The target is a molybdenum cofactor carrier from Alphaproteobacteria. The site addressed here combines an edge of its β-sheet with neighbouring helices and loops.

Target sequence: MVTVISGGQTGPDRAALEAAIATGTPYGGWCPKGGWAEDMPEPPGLLALYPNLRETPSDKPEQRTDWNVRDSDALLVLVGREGLGVSTGTERAVRHAVSSGKPVCVASVAEQEAGDRVRAFLRPFTGKPVCIAGPRESESPGLQAAALSKLQPVLAALIN

Starting minibinder: MKSLTIDLTVTRRGARELGRSERAMRLVRAAKRRGNSTLVIRPAPDGLTAEEFLDEFERRLAQ

The predicted pose of the binder on its target:
């Protein structure tokens, strides 16, 4: 199995944590100081729900994004029909991972073959931390549920 | 439905250059605006240079 690294934000971040919990996949990662996410503006926020997350010294999402990429061997980005350009935070993750020489996969949740592609991408990272990210739910409505539906079977297949 | 898959390797130097490249990000956005696409970038010692990667990416988008 991989270790899921996530910042806990709505969208694919949150879907990755929920898919990890549902499949018994280990998770970790950094969240902004105070456990902030757009749907959890007040401390302890994410930290109350996801005790394996740690908060960065900054309350700015950019620091946790950079640290999650730094601490991972690969980056998986999931997007919806709105694409990547709706999310400067997700674009930051992609730029940082590519410039750091880490493998990156950007897949659309609507694509029928995305599950197989994502599973093949993740398989070499068994026993390793992989960052999973994507646009917030406010940036791409419906993406969190679609990402969860795609990720849960993928993580389950990687357990063994 | 027409899908586009790009799964290419780049050198470590190429990857560092791609991370700074506005051309690279414009192509990624364009691929995702077309819809069904999967993009994978992997570092490898025998991979493409950044320029070779971008030329190949652009060629595949034009199809």
């Amino acid at each position: 199995m991989v270790t899921v690294i996530s910042g806990g934000q709505t969208g694919p971040d949150r879907a990755a944590l929920e898919a990890a919990i549902a499949t018994g996949t280990p998770y970790g990662g950094w969240c902004p100081k105070g456990g902030w996410a757009e749907d959890m503006p007040e401390p302890p926020g994410l930290l109350a729900l996801y005790p394996n997350l740690r908060e960065t010294p900054s309350d700015k999402p950019e620091q946790r994004t950079d640290w999650n990429v730094r601490d991972s061997d690969a980056l998986l980005v999931l997007v919806g029909r709105e694409g990547l350009g709706v999310s400067t935070g997700t674009e930051r993750a992609v730029r940082h991972a590519v410039s750091s020489g880490k493998p990156v996969c950007v897949a659309s949740v609507a694509e029928q073959e995305a599950g197989d592609r994502v599973r093949a991408f993740l398989r070499p990272f068994t026993g390793k931390p992989v960052c999973i990210a994507g646009p917030r739910e406010s940036e791409s409505p419906g993406l969190q549920a679609a990402a969860l539906s795609k990720l849960q079977p993928v993580l389950a297949a990687l357990i063994n | 439905m027409k899908s586009l898959t790009i799964d290419l390797t780049v050198t470590r130097r190429g990857a560092r250059e791609l991370g700074r490249s506005e051309r690279a990000m414009r192509l990624v956005r364009a691929a995702k605006r077309r819809g069904n696409s999967t993009l994978v970038i992997r570092p490898a010692p025998d991979g493409l240079t950044a320029e070779e990667f971008l030329d190949e990416f652009e060629r595949r988008l034009a199809q």

The binder has 63 residues, so every higher number below belongs to the target. Binder strand 2 pairs with the backbone of target V104 and V106, helix 2 meets E91 and R95, helix 1 rests against V98, and strand 1 reaches R117. All structures and effects described here come from computational prediction of the interface, not from measurement. Each step mutates the parent, meaning the best design so far.

## Step 1: G19N + T38V

Problem: What happens with G19N + T38V, in helix 1 and strand 2?

Solution: The modelled interaction gets much weaker, and the variant cannot be placed reliably. In the parent, G19 grazes target R95, V98 and S99, while T38 hydrogen-bonds to E111 and lies against R117. Valine lacks threonine's hydroxyl, and asparagine may crowd the target helix. Either could be responsible, and neither is kept.

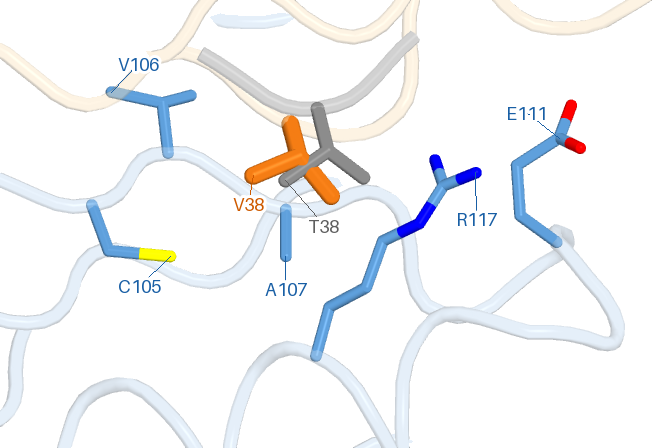
T38V near target E111 and R117, with the old side chain gray, the new one orange and target residues blue. These views use one predicted model apiece and draw its polar contacts as dashes; only those that persist from model to model count as bonds in the text.

## Step 2: M25R + N36I

Problem: How does M25R + N36I, in helix 2 and the following loop, fare?

Solution: It is predicted to be severely damaging, leaving no dependable binding geometry, so the parent stays. M25 lies against target E91 and R95, and N36 against E111. Arginine might repel R95, and isoleucine may suit the acidic E111 poorly, but their effects cannot be separated.

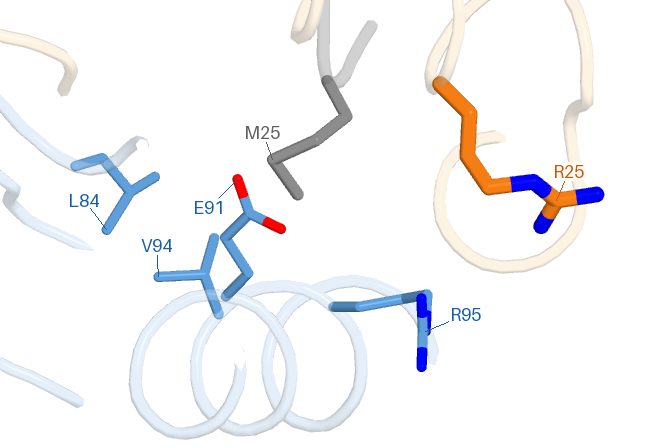
M25R beside target L84, E91, V94 and R95.

## Step 3: A15I

Problem: What does A15I do in helix 1?

Solution: It greatly weakens the modelled interaction and is dropped. The methyl group of A15 sits against target V98, whereas with isoleucine the binder's placement becomes uncertain. A larger, branched side chain probably does not fit.

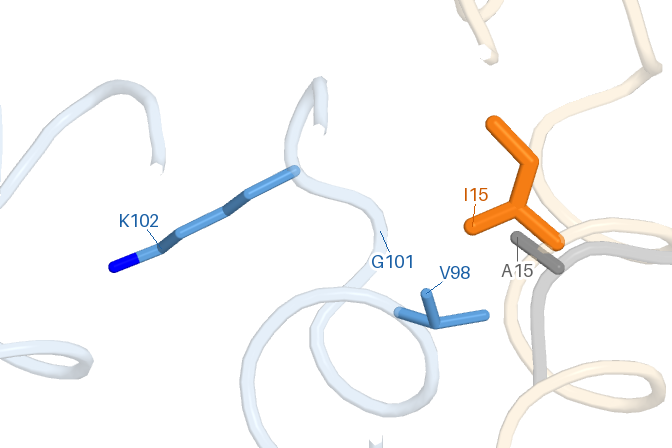
A15I with target V98, G101 and K102.

## Step 4: R16D

Problem: What follows from R16D, a charge reversal in helix 1?

Solution: It is predicted to be tolerated, with no gain, so the parent stays. Both side chains only brush target V98 and S99, which may explain why the charge matters little.

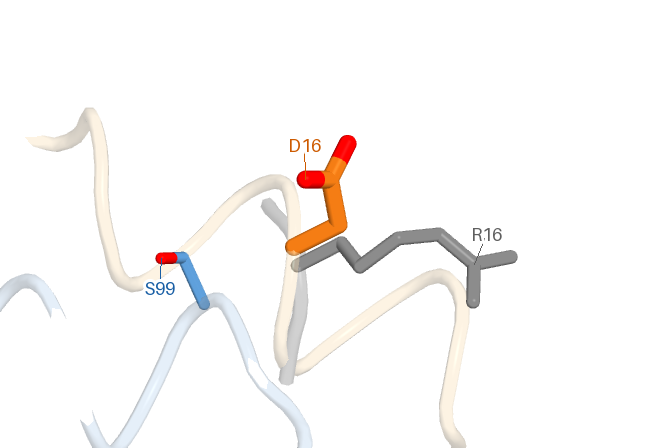
R16D near target S99.

## Step 5: A15Y + S21Y

Problem: How does the binder respond to A15Y + S21Y, in helix 1 and the next loop?

Solution: The modelled interaction becomes far weaker, with no convincing arrangement of the complex, and the pair is discarded. In the parent, A15 contacts target V98 and S21 skims R95. Crowding at position 15 would agree with step 3, although Y21 may contribute.

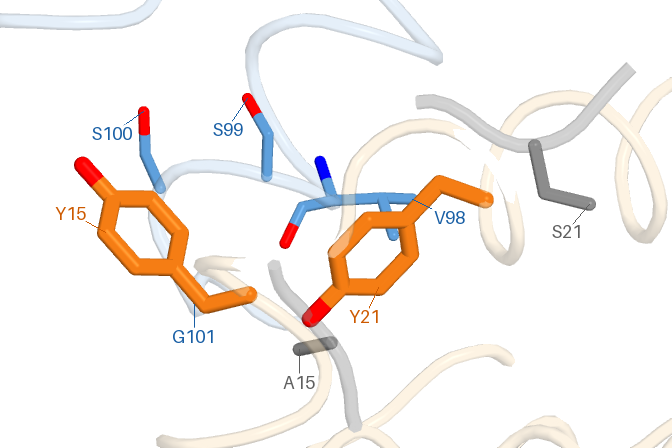
A15Y + S21Y laid onto the parent's pose, near target V98, S99, S100 and G101.

## Step 6: K32R + S37N

Problem: What is the effect of K32R + S37N, in helix 2 and strand 2?

Solution: The pair is predicted to be very damaging and is not kept. K32 contacts target V79 and V106 and hydrogen-bonds to the V106 backbone. R32 touches V79 and G83 but loses that bond, while position 37 keeps its faint contacts. Lysine's smaller tip may fit better, though its role is not isolated.

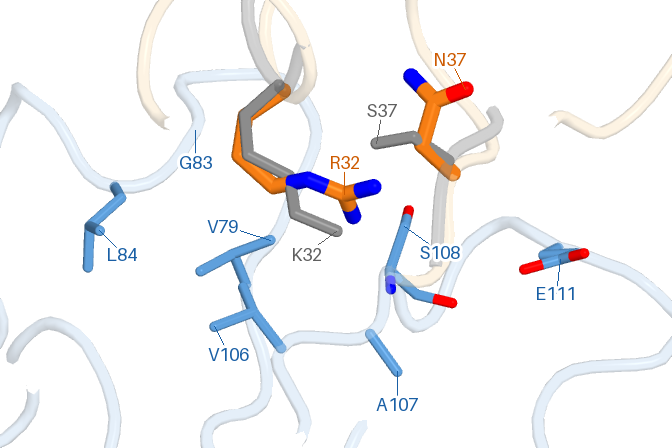
K32R + S37N among target V79, G83, V106 and E111.

## Step 7: G19E + R33K

Problem: Where does G19E + R33K, in helices 1 and 2, leave the design?

Solution: The modelled interaction is much weaker, so the parent stays. Where glycine hardly made contact, E19 meets target R95 and S99, with a backbone hydrogen bond to R95 and another bond to S99. Binder I41 also gains V98, and neither residue at position 33 steadily touches the target. These added contacts do not explain the loss.

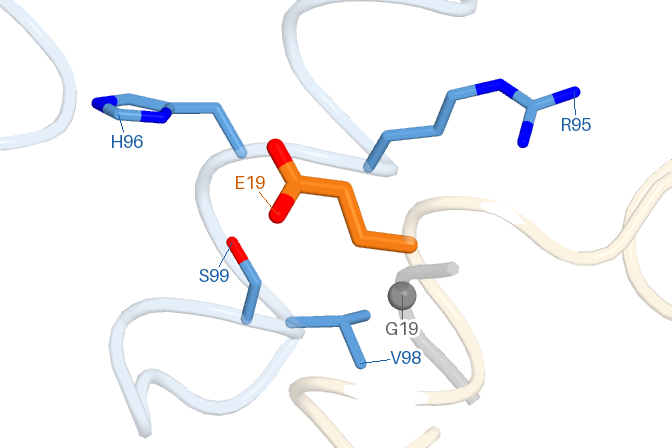
G19E facing target R95, H96, V98 and S99.

## Step 8: M25I + P43I

Problem: What comes of M25I + P43I, in helix 2 and strand 2?

Solution: Heavy damage is predicted, and both are dropped. I43 retains proline's contacts with target G101, K102 and P103, but I25 loses E91 and scarcely reaches R95. Binder E22 loses its salt bridge to R95 and R29 leaves G85, although K32 gains L84. The shorter, branched I25 may unsettle helix 2, but removing proline could also matter.

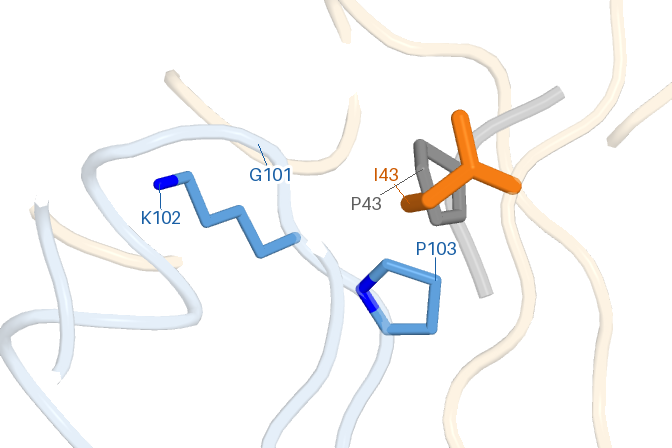
P43I against target G101, K102 and P103.

## Step 9: L39A + I41R

Problem: How does strand 2 take L39A + I41R?

Solution: The modelled interaction weakens sharply, no reliable complex emerges, and the parent stays. L39 and I41 form backbone hydrogen bonds with target V106 and V104, respectively. Alanine and arginine could make those bonds too, so the hydrophobic side chains probably help to support the strand or the fold.

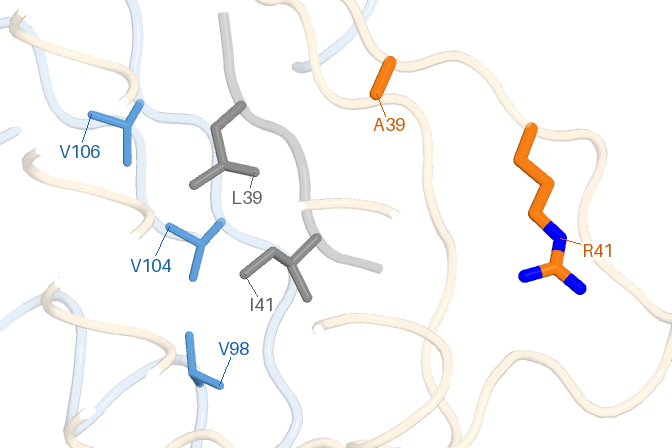
L39A + I41R laid onto the parent's pose, near target V98, V104 and V106.

## Step 10: T5L

Problem: What does T5L do in strand 1?

Solution: The modelled interaction gets stronger, and this variant becomes the parent. Leucine gives up threonine's hydrogen bond to target R117 but still lies against it. Binder S3 now hydrogen-bonds to R117, and L39 gains packing against V106. Leucine plausibly suits arginine's hydrocarbon stem while S3 takes over the polar role.

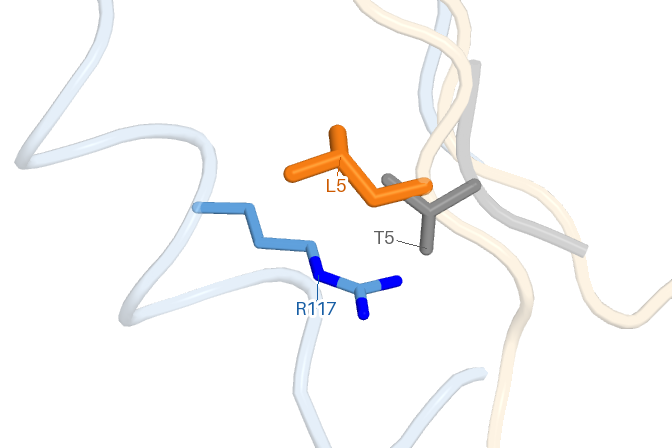
T5L beside target R117.

## Step 11: T38Y

Problem: What happens when T38Y puts a ring on strand 2?

Solution: It is predicted to be highly damaging and is rejected. Y38 keeps target R117 and reaches C105, but loses the hydrogen bond to E111. The bond from S3 to R117 and the contact of R29 with G85 also disappear. Tyrosine's hydroxyl probably sits too far out to replace threonine's.

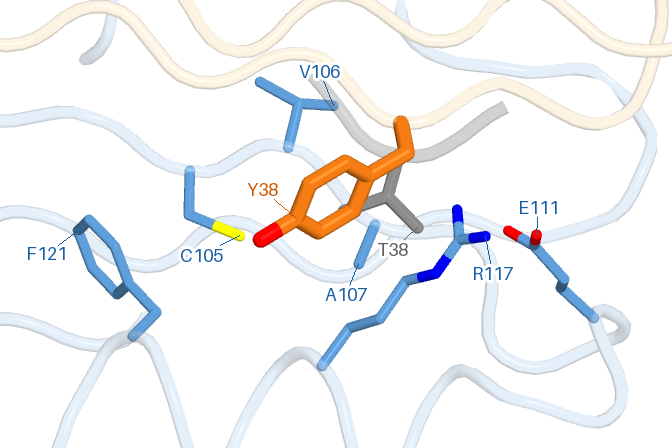
T38Y among target C105, E111, R117 and F121.

## Step 12: A24F + V40I

Problem: How does A24F + V40I, in helix 2 and strand 2, fare?

Solution: The pair is predicted to be advantageous and joins T5L in the parent. A24 has no lasting target contact, whereas F24 reaches V94 and V98. I40, like valine, rests on target C105 and F121. Binder L18 also gains V98, and G19 a backbone hydrogen bond to R95. Fuller hydrophobic packing is the likely reason, though neither mutation can be credited alone.

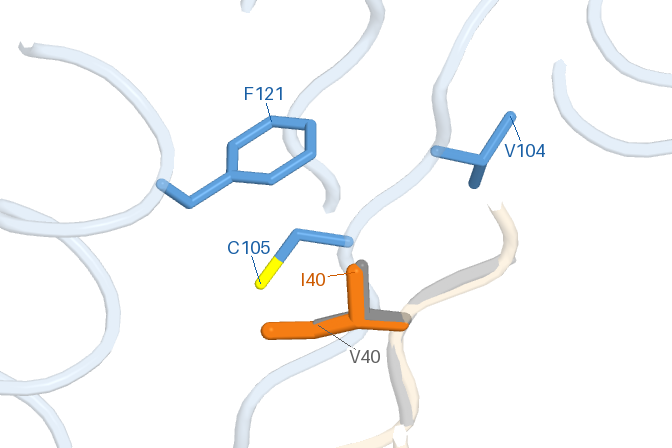
V40I with target V104, C105 and F121.

## Step 13: I41H

Problem: What is the effect of I41H in strand 2?

Solution: The modelled interaction gets far weaker, so isoleucine stays. H41 preserves the backbone pairing with target V104 and touches V98. However, binder A15 loses V98, and G19 and S3 lose their backbone hydrogen bonds to R95 and R117. The polar ring may nudge helix 1 away from the target.

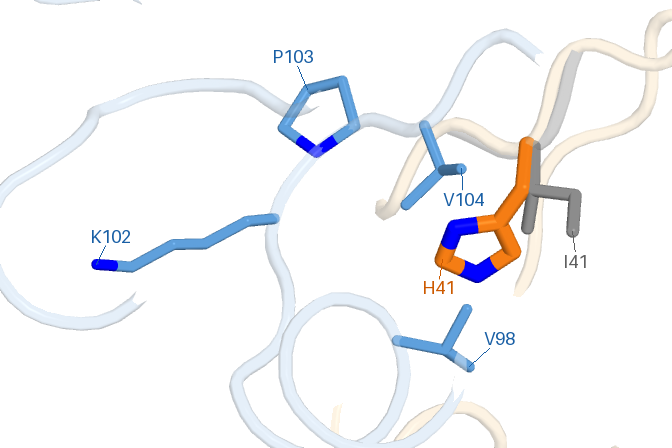
I41H near target V98 and V104.

## Step 14: S21D

Problem: What does S21D do between helices 1 and 2?

Solution: The modelled interaction is essentially unchanged, and the parent stays. In this parent S21 makes a backbone hydrogen bond to target R95, which D21 only grazes. Attraction between the opposite charges might offset the lost bond.

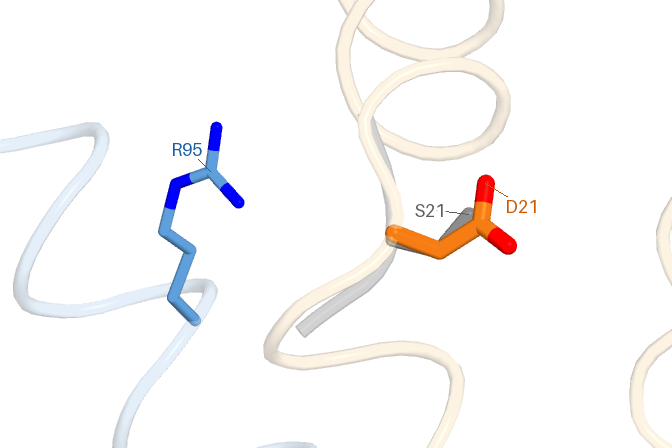
S21D next to target R95.

## Step 15: E51R

Problem: What follows from E51R, a charge reversal in helix 3?

Solution: It is predicted to be tolerated but is not adopted. Neither side chain holds a contact with the target, consistent with a position outside the interface.

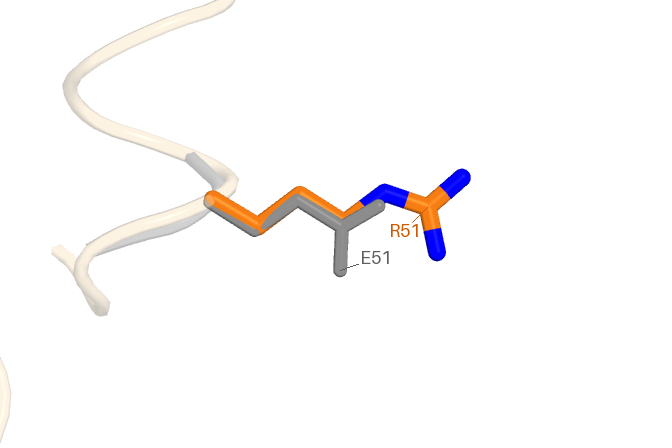
E51R, with no target residue close enough to draw.

## Step 16: K2R

Problem: How does K2R, near the N-terminus, affect the design?

Solution: The modelled interaction stays about level, and lysine remains. K2 just brushes target E113, and R2 has no persistent partner, so there seems little to lose.

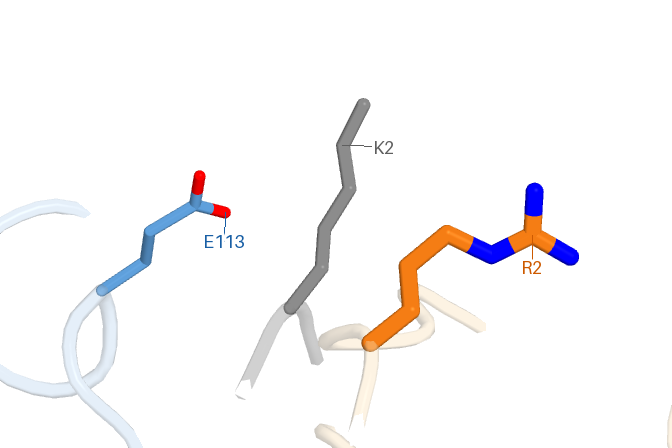
K2R near target E113.

## Step 17: R12P

Problem: What happens with R12P in helix 1?

Solution: It is predicted to be tolerated, without displacing the parent. Only a glancing contact with target G101 is lost. Proline often disrupts helices, but may be accommodated this early in one.

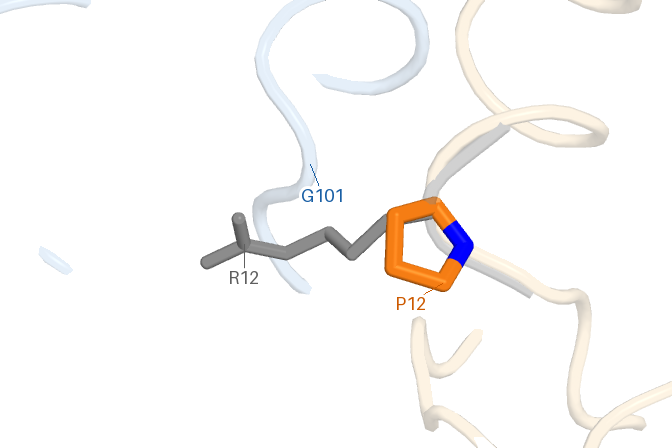
R12P near target G101.

## What the target wants

The best design carries T5L + A24F + V40I, and its modelled interaction is much stronger than that of the start, with a confidently predicted interface.

Final sequence: MKSLLIDLTVTRRGARELGRSERFMRLVRAAKRRGNSTLIIRPAPDGLTAEEFLDEFERRLAQ

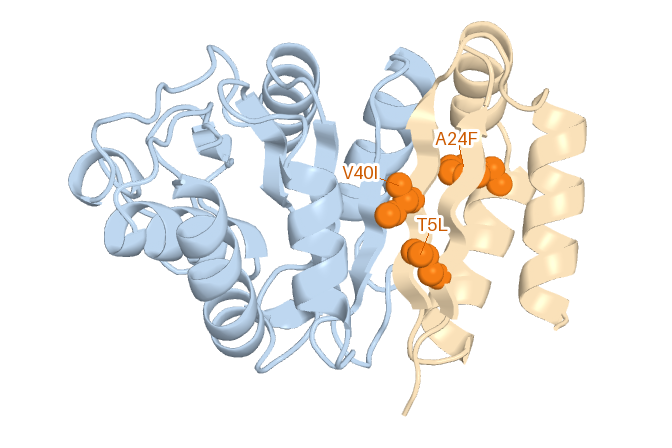
The whole final complex, with the target pale blue, the binder pale orange and the side chains of T5L + A24F + V40I as orange spheres.

The predictions favor a binder strand that pairs with target V104 and V106 through hydrophobic L39 and I41, with I40 covering C105 and F121 and P43 meeting the G101 to P103 loop. Nearby, they favor a small hydroxyl-bearing residue at binder position 38 for E111, and leucine at position 5 against R117, with S3 supplying hydrogen bonds.

Along the target helix, the preferred arrangement sets aromatic F24 against V94 and V98, keeps positions 15 and 19 small, and lays flexible M25 across E91 and R95. Binder E22 and R29 form salt bridges with R95 and E91, respectively, while K32 reaches the V106 backbone.

The clearest things to avoid are bulk at position 15, tyrosine at 38 and histidine at 41, each predicted to be damaging alone. The preferences at 19, 24, 25, 32, 39 and 40 rest on paired mutations and are less certain. Positions 2, 12, 16, 21 and 51 accept the substitutions tried, with no predicted gain.